Client: My target is a sugar diacid recognition domain-containing protein from Gammaproteobacteria.

Target sequence: MKITPELAQAIVQRAIKIINNVLNVMDEQGYIIASTDSSRLHQRHEGAILAMSERRIIEINSDMQNNMHGVKPGVNLPIFFKEKAIGVIGISGQLDEVRQYGELVRMAAEMTVEHAFELNSCS

Starting minibinder: MYVFQVRAGDDPDDRRRLRRIAREARRRPGGRVEVSADGTYTFIFRSFEDAYDFLFAVADELAPIPLEFSARSFLAAAQ

A model of the two together, with the target as the first chain:
């Protein structure tokens, strides 16, 4: 299953209700396909590339921002569907403020993906 | 039926918060909560929108609890 731009936008629209920060959804190649900041669309996010390859939360502080392309401080978490990483959701902000919301936001994203799959499938 | 699962550690304040959150879920139309012996809370709702609305309503109370989940991982194993 791939995250379409339409699904990515639905993920962002639901996740913003949990935390009011800049939110990004990235595809398998690390490109931003949905964002609360439209100026970020289609940019490549190095934190997402790491989250996909390492299959874990990637935390970016201010020092790391200076050494990575296309990133802001925050957290980036792989979105899983049937144990496969299909994309990344990112929350921009100060780590101390956003870190605690990472897993909740990932869960909300994964609930949205599961719901979309159920609507398109009966199994 | 849509579910999500959370598990708190041994902190008594976190467990008290989860018990209160569970009571709120049971007050929602069709809301149910099951608690397993290992302290895992399974929140169960009739629709995706009901489950998501509840999660949104309690997100700020859940966020500071060091939680272990994903609810769909547990449900995927049951399929």
């Amino acid at each position: 299953m791939k995250i379409t731009p339409e699904l990515a936008q639905a993920i962002v629209q639901r996740a913003i209700k949990i935390i009011n920060n800049v939110l990004n959804v990235m595809d398998e190649q690390g490109y931003i396909i949905a964002s609360t900041d439209s100026s970020r669309l289609h940019q490549r996010h190095e934190g997402a590339i790491l989250a996909m390859s390492e299959r874990r939360i990637i935390e970016i502080n201010s020092d790391m921002q200076n050494n990575m392309h296309g990133v802001k401080p925050g957290v980036n978490l792989p979105i899983f569907f049937k144990e496969k990483a299909i994309g990344v959701i990112g929350i921009s902000g100060q780590l101390d403020e956003v870190r605690q919301y990472g897993e909740l936001v990932r869960m909300a994203a994964e609930m949205t993906v599961e719901h979309a799959f159920e609507l398109n499938s009966c199994s | 039926m849509y579910v999500f699962q959370v598990r708190a550690g041994d902190d008594p304040d976190d467990r008290r918060r989860l018990r209160r959150i569970a009571r709120e879920a049971r007050r929602r139309p069709g809301g149910r909560v099951e608690v397993s012996a290992d302290g895992t809370y399974t929140f169960i709702f009739r629709s995706f929108e009901d489950a998501y609305d509840f999660l949104f309503a309690v997100a700020d109370e859940l966020a500071p609890i060091p939680l272990e989940f994903s609810a769909r991982s547990f449900l995927a194993a049951a399929q």

Consultant: All structures and binding outcomes here are computed, and none has been tested experimentally.

Client: Should I expect Phe56Val, Ala57Glu and Phe74Ser in the binder to leave binding intact, or change it?

Consultant: Change it, much for the better, the predictions say. On the binder's second helix, Val56 touches target Lys17 as phenylalanine did, while positions 57 and 74 make no lasting contact. On its fourth strand, Ala71 gains target Met111 and Ser73 gains target Glu118. Shedding bulky rings may let the binder settle closer, but no single change can be credited. This becomes the running best.

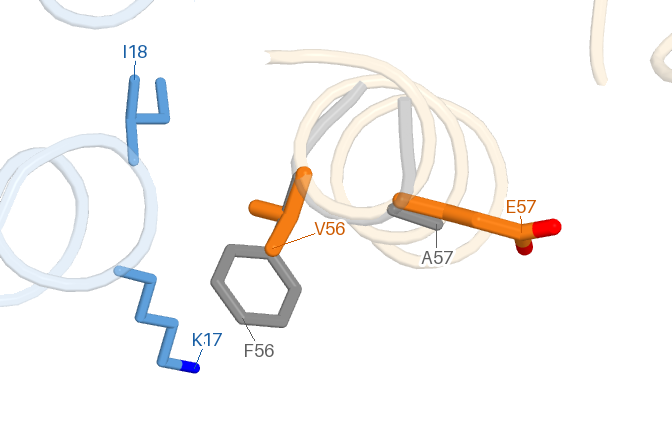
Phe56Val and Ala57Glu near target Lys17 and Ile18, with old side chains gray, new ones orange and target residues blue. Only one of the repeated predictions is pictured each time, with dashes for its possible hydrogen bonds; the description keeps to bonds found in a majority of the models.

Client: Would ordering Phe4Glu, Leu55Lys and Pro64Val give me a better binder?

Consultant: No, a much worse one is predicted, with no reliable bound arrangement. Binder Phe4 and Leu55 cover target Met107 and Met111, and Leu55 also meets target Leu104. Charges probably suit this greasy patch badly. Binder Pro64, in a loop, only grazed target Gln100.

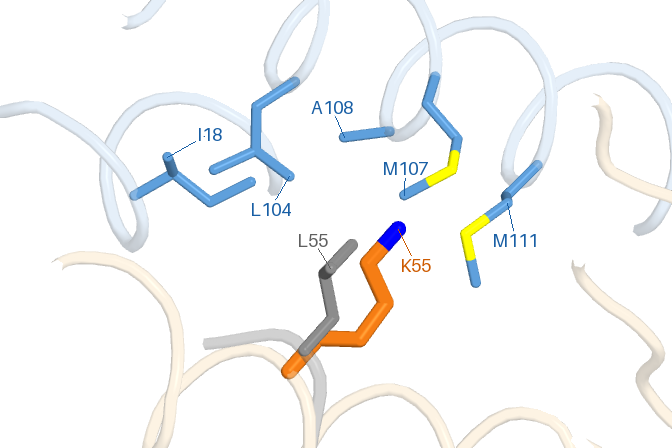
Leu55Lys overlaid on the earlier pose, with target Ile18, Leu104, Met107, Ala108 and Met111.

Client: With Phe48Ser, Ala59Gln and Phe69Glu, is binding tightened or loosened?

Consultant: Seemingly neither, in the model, though the binder shifts. Its Phe48 lay against target Arg14, Met111, Thr112 and His115; serine keeps Met111 and hydrogen-bonds to target Glu118 and the His115 backbone. Binder Gln59 bonds to the backbone of target Lys17 and Ile18, perhaps offsetting position 69's loss of target Glu103, Leu104 and Met107. The running best stays.

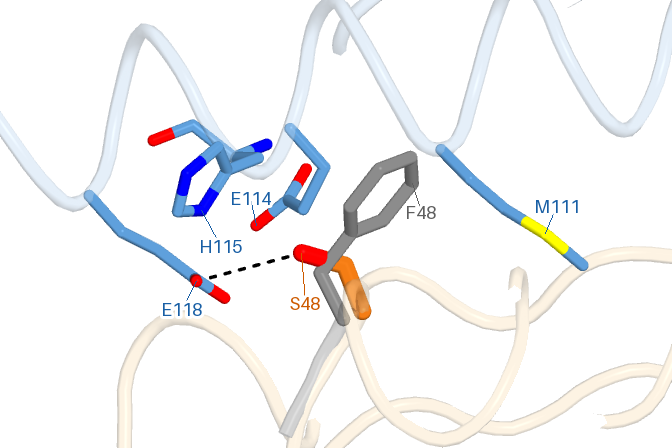
Phe48Ser, with the old binder overlaid on the new pose, near target Met111, Glu114, His115 and Glu118.

Client: Is the Tyr2Phe, Phe48Lys and Ala71Pro variant a downgrade from the running best?

Consultant: Yes, a large predicted downgrade. Binder Lys48 forms a salt bridge with target Glu118 but abandons the ring's site. Binder Phe2 gains target Met107 and Met111, while binder Phe4, Leu55 and position 71 all lose Met111. The new contacts apparently cannot repay that lost packing.

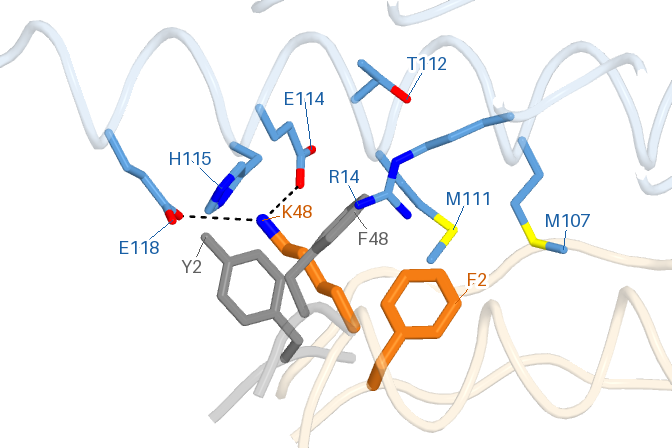
Phe48Lys and Tyr2Phe with target Arg14, Met107, Met111, Thr112, Glu114, His115 and Glu118.

Client: How does Ala77Leu compare with the running best in affinity?

Consultant: Its predicted affinity matches closely. Neither side chain at this binder loop position holds on to the target, and the change is not kept.

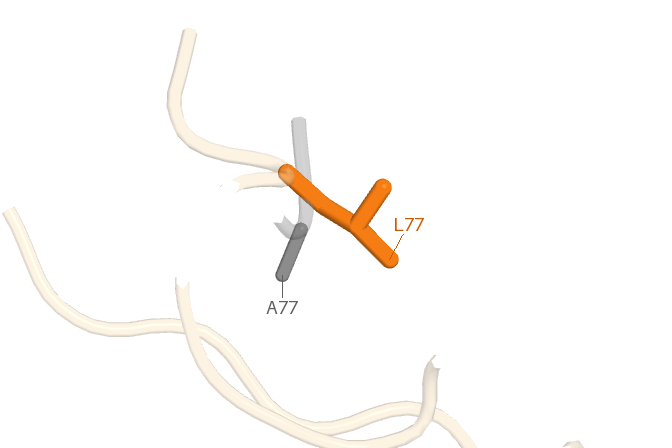
Ala77Leu, with no target residue close enough to draw.

Client: Should I expect Phe4Tyr, Phe48Leu and Asp60Glu to change binding?

Consultant: Yes, much for the worse, by prediction. Binder Tyr4 loses target Met111, Leu48 loses target Thr112, and the longer Glu60 gives up aspartate's hydrogen bond to target Tyr101. Binder Leu55 also slips off target Leu104 and Met111, so these conservative changes seem to add up.

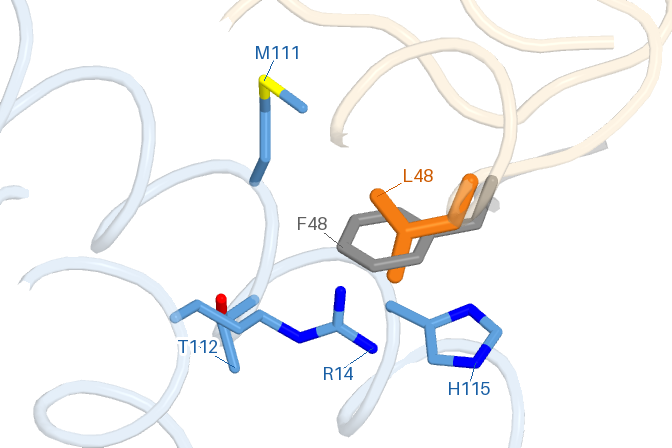
Phe48Leu with target Arg14, Met111, Thr112 and His115.

Client: Would ordering Phe48Leu alone give me a better binder?

Consultant: No, a worse one is expected. Leucine keeps target Arg14, Met111 and His115 but misses Thr112, and binder Tyr52 moves its hydrogen bonding from the target's Arg14 backbone to Thr112 and the Ala108 backbone. A flat ring probably fills this site better than a branched chain.

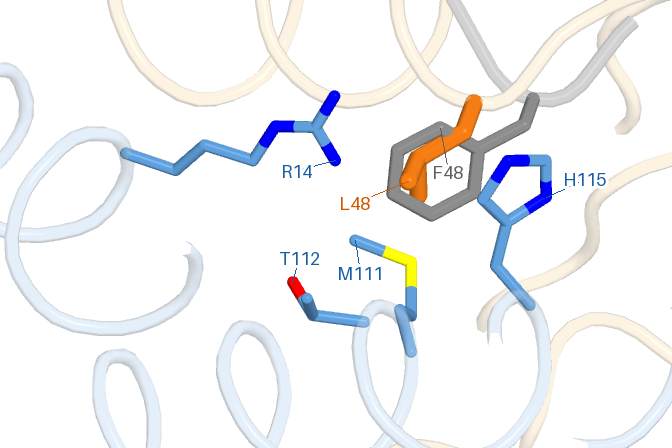
Phe48Leu on its own, with target Arg14, Met111, Thr112 and His115.

Client: With Phe4Leu, Glu49Asp and Tyr52Phe, is binding tightened or loosened?

Consultant: Loosened, by the look of the model. Binder Asp49 preserves the salt bridge to target Arg14, but Phe52 lacks the hydroxyl that bonded to that arginine's backbone, and the smaller Leu4 loses target Met107. Either loss could contribute.

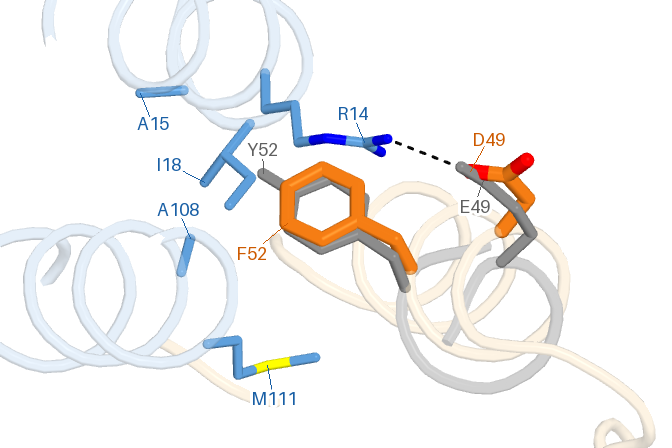
Tyr52Phe and Glu49Asp with target Arg14, Ala15, Ile18, Ala108 and Met111.

Client: Should Phe48Leu, Glu49Asp and Phe69His together be considered a downgrade?

Consultant: Yes, a predicted downgrade. Binder Leu48 and Asp49 keep their predecessors' partners this time, but the more polar His69 leaves target Glu103, Leu104 and Met107. Binder Leu55 loses target Leu104 and Met111 too, which suggests poorer hydrophobic coverage.

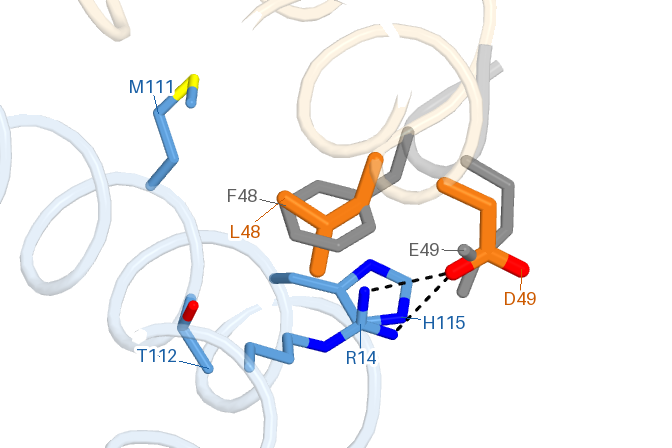
Phe48Leu and Glu49Asp with target Arg14, Met111, Thr112 and His115.

Client: How does the Phe48Ser, Leu55Arg and Phe69Gln variant compare in affinity?

Consultant: It is predicted to fall far short, and finds no credible placement on the target. These hydrophobic interface residues all turn polar. An earlier variant tolerated polar residues at binder positions 48 and 69, so I suspect the charge at 55, facing target Leu104, Met107 and Met111, though it is not isolated.

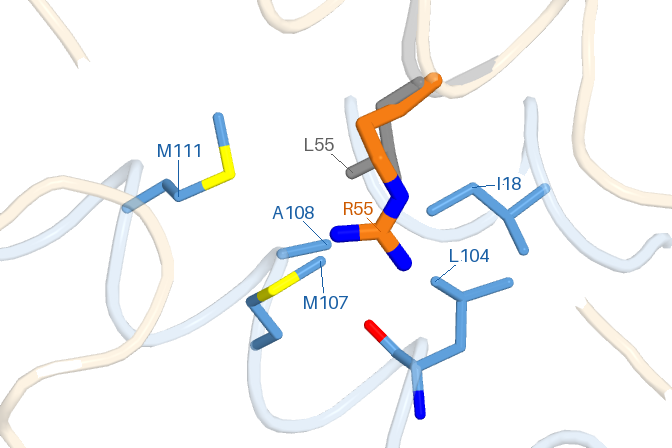
Leu55Arg overlaid on the earlier pose, with target Ile18, Leu104, Met107, Ala108 and Met111.

Client: Should I expect Ser47Asp, Ser70Arg and Ala71Pro to leave binding intact?

Consultant: Expect a change for the better. Binder Pro71 extends alanine's contact with target Met111 to Met107 and Glu110. Binder Asp47, in a loop, has no steady partner, and Arg70 only brushes target Met107, as serine did. Proline's wider contact may help, but it also appeared in a weaker variant. All three enter the running best.

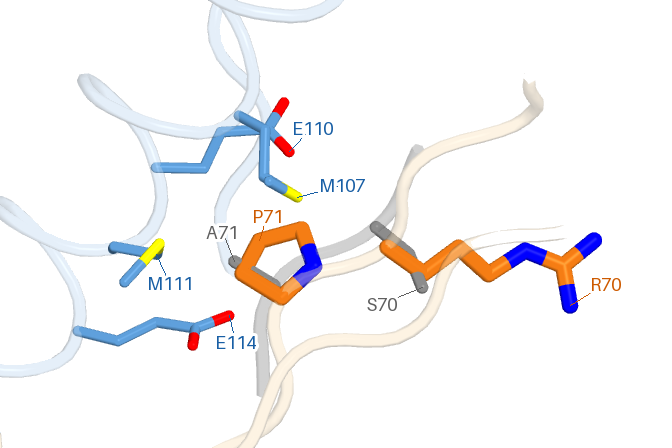
Ala71Pro and Ser70Arg with target Met107, Glu110, Met111 and Glu114.

Client: Would ordering Pro71Lys give me a better binder than I have now?

Consultant: Yes, a better one is predicted. Lysine gives up proline's contacts, but neighboring binder Arg72 now lies along target Met107 and Met111 and gains a salt bridge to target Glu110. Removing proline may free the strand to position that arginine. Lys71 is carried forward.

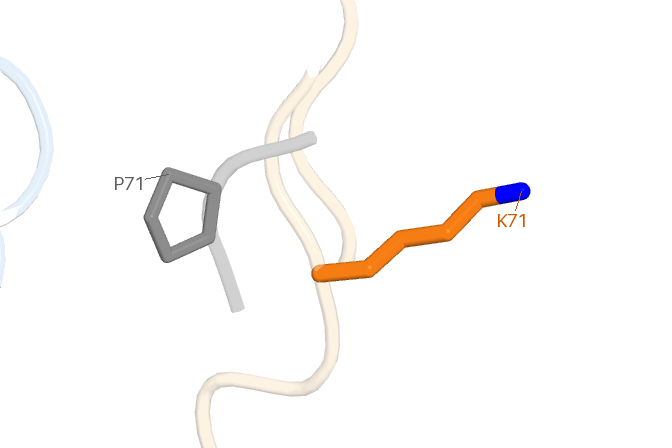
Pro71Lys, with the old binder overlaid on the new pose and no target residue close enough to draw.

Client: With Glu34Arg, Ala63Val and Lys71Pro, is binding tightened or loosened?

Consultant: Loosened, according to the model. Binder position 34 stays out of contact, Val63 meets target Gln100 and Tyr101 as alanine did, and Pro71 touches target Glu114. Binder Ala59 loses target Ile18, and Phe69 trades target Glu103 and Leu104 for Met111. Restoring proline undoes the previous gain, and valine may add to the cost.

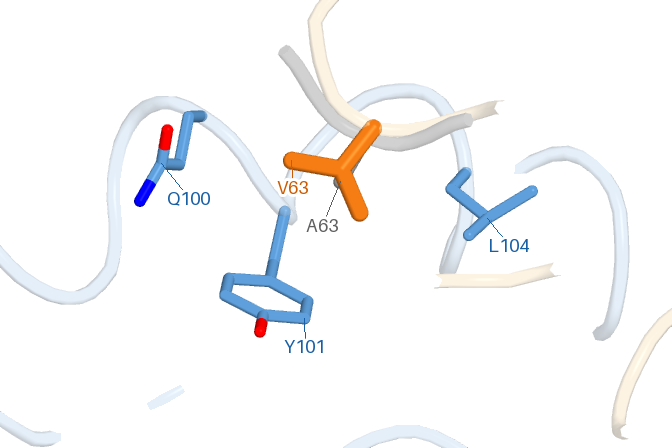
Ala63Val with target Gln100, Tyr101 and Leu104.

Client: Is the Phe48Thr, Phe69Asp and Arg72Pro variant a downgrade?

Consultant: Yes, a predicted downgrade, with the binder repositioned. Its Thr48 keeps target Met111 but loses Arg14 and His115. Binder Asp69 and Pro72 hold nothing steadily, so the former ring's packing disappears along with the arginine's salt bridges to target Glu110 and Glu114.

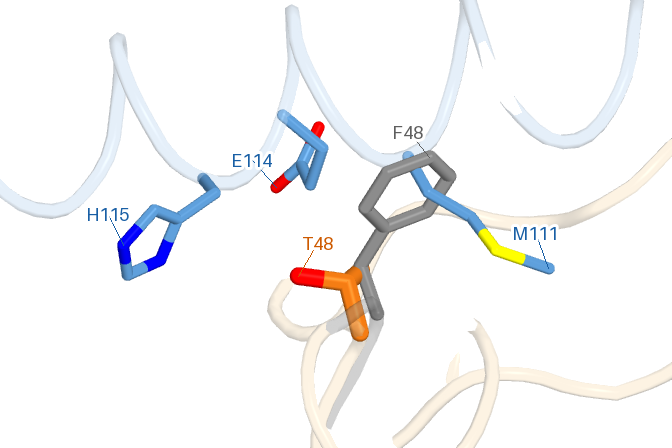
Phe48Thr, with the old binder overlaid on the new pose, near target Met111, Glu114 and His115.

Client: How does the Tyr52Gln, Ala59Ile and Phe69Val variant compare in affinity?

Consultant: It falls far short in the predictions. Binder Gln52 bonds to the backbone of target Ala108 but loses Arg14, and Val69 retains only target Glu103. Binder Ile59 reaches beyond target Ile18 to Tyr101 and Leu104, apparently without making up for the missing rings.

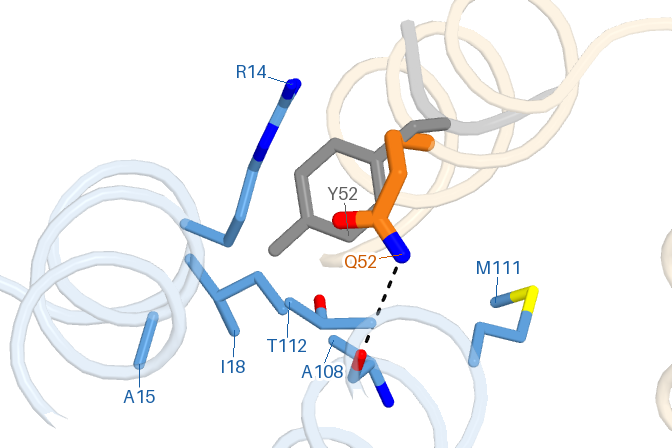
Tyr52Gln with target Arg14, Ala15, Ile18, Ala108, Met111 and Thr112.

Client: Should I expect Ala63Glu, Arg72Gln and Ser73Pro to change binding?

Consultant: Yes, the model says much for the worse. Neutral Gln72 on the binder only skims target Glu110, Met111 and Glu114, losing arginine's salt bridges. Binder Glu63 keeps alanine's partners, though perhaps with crowding, and position 73 has no steady contact before or after.

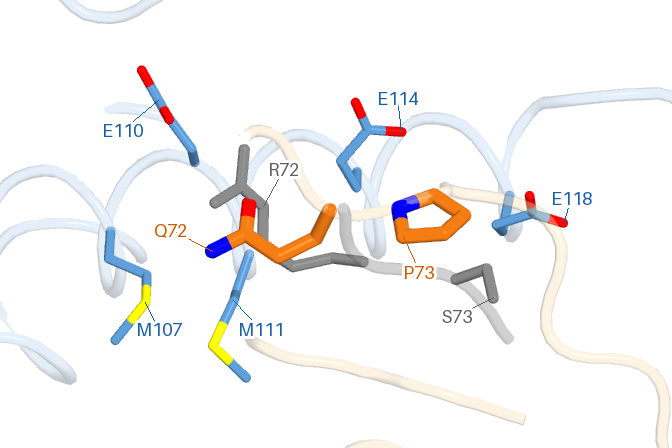
Arg72Gln and Ser73Pro with target Met107, Glu110, Met111, Glu114 and Glu118.

Client: Would ordering Phe48Trp, Glu49Phe and Tyr52Trp give me a better binder?

Consultant: No, a far worse one is expected. The binder's tryptophans keep the old packing partners, but Trp52 loses the bond to target Arg14's backbone and Phe49 loses the salt bridge to its side chain. Binder Arg72 also lets go of target Met107, Met111 and its Glu110 bridge. Extra bulk seems a poor substitute for these interactions.

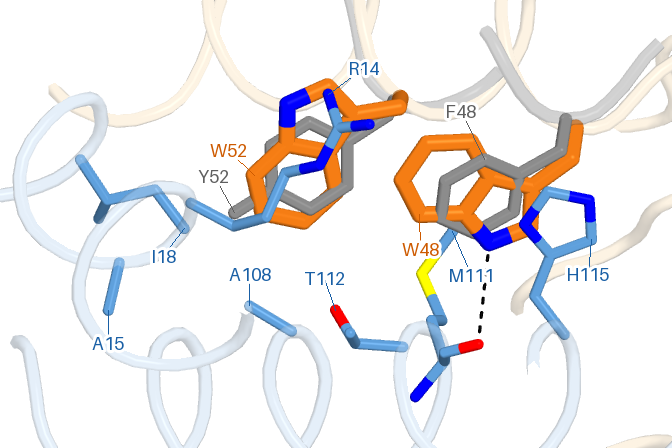
Tyr52Trp and Phe48Trp with target Arg14, Ala15, Ile18, Ala108, Met111, Thr112 and His115.

Client: With Ala63Val alone, is binding tightened or loosened?

Consultant: Greatly loosened, by the look of the model. Valine still meets target Gln100 and Tyr101, but binder Ala59 loses target Ile18, and Arg72 loses target Met107 and its Glu110 bridge. The branched side chain may nudge the helix out of place, despite some packing gained elsewhere. The contacts don't explain why it costs more alone than in combination.

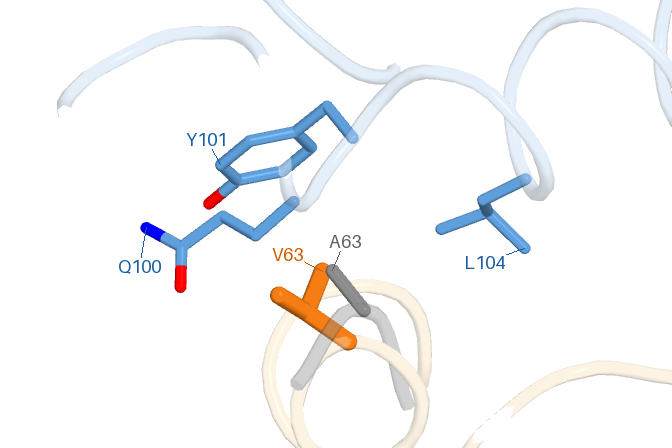
Ala63Val on its own, with target Gln100, Tyr101 and Leu104.

Client: Which design is best overall?

Consultant: The one carrying Ser47Asp, Phe56Val, Ala57Glu, Ser70Arg, Ala71Lys and Phe74Ser. It is predicted to bind far better than the start, with a confidently modeled interface.

Final sequence: MYVFQVRAGDDPDDRRRLRRIAREARRRPGGRVEVSADGTYTFIFRDFEDAYDFLVEVADELAPIPLEFRKRSSLAAAQ

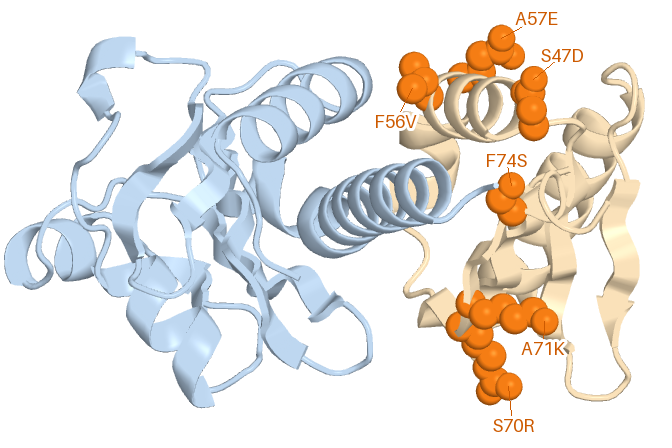
The final complex, with the target pale blue, the binder pale orange and side chains that differ from the start as orange spheres.

Client: What does this target want from a binder?

Consultant: The predictions favor hydrophobic cover for target Leu104, Met107 and Met111, supplied by binder Phe4, Leu55, Leu62 and Phe69. Around target Arg14, they favor a phenyl ring at binder position 48, an acid at 49, and tyrosine at 52 for both packing and a backbone hydrogen bond. Binder Asp60 bonds to target Tyr101, while Arg72 pairs with target Glu110 and Glu114 and does better beside lysine than proline at 71. Small residues suit binder positions 56 and 59, facing target Lys17 and Ile18, and especially 63, where alanine is favored.

They argue against charge at binder position 55, more bulk at 63, and replacing Arg72. Losing the rings at 48 and 69 broke even only in a shifted pose with new hydrogen bonds, so the safer choice is to keep these anchors and vary the residues around them.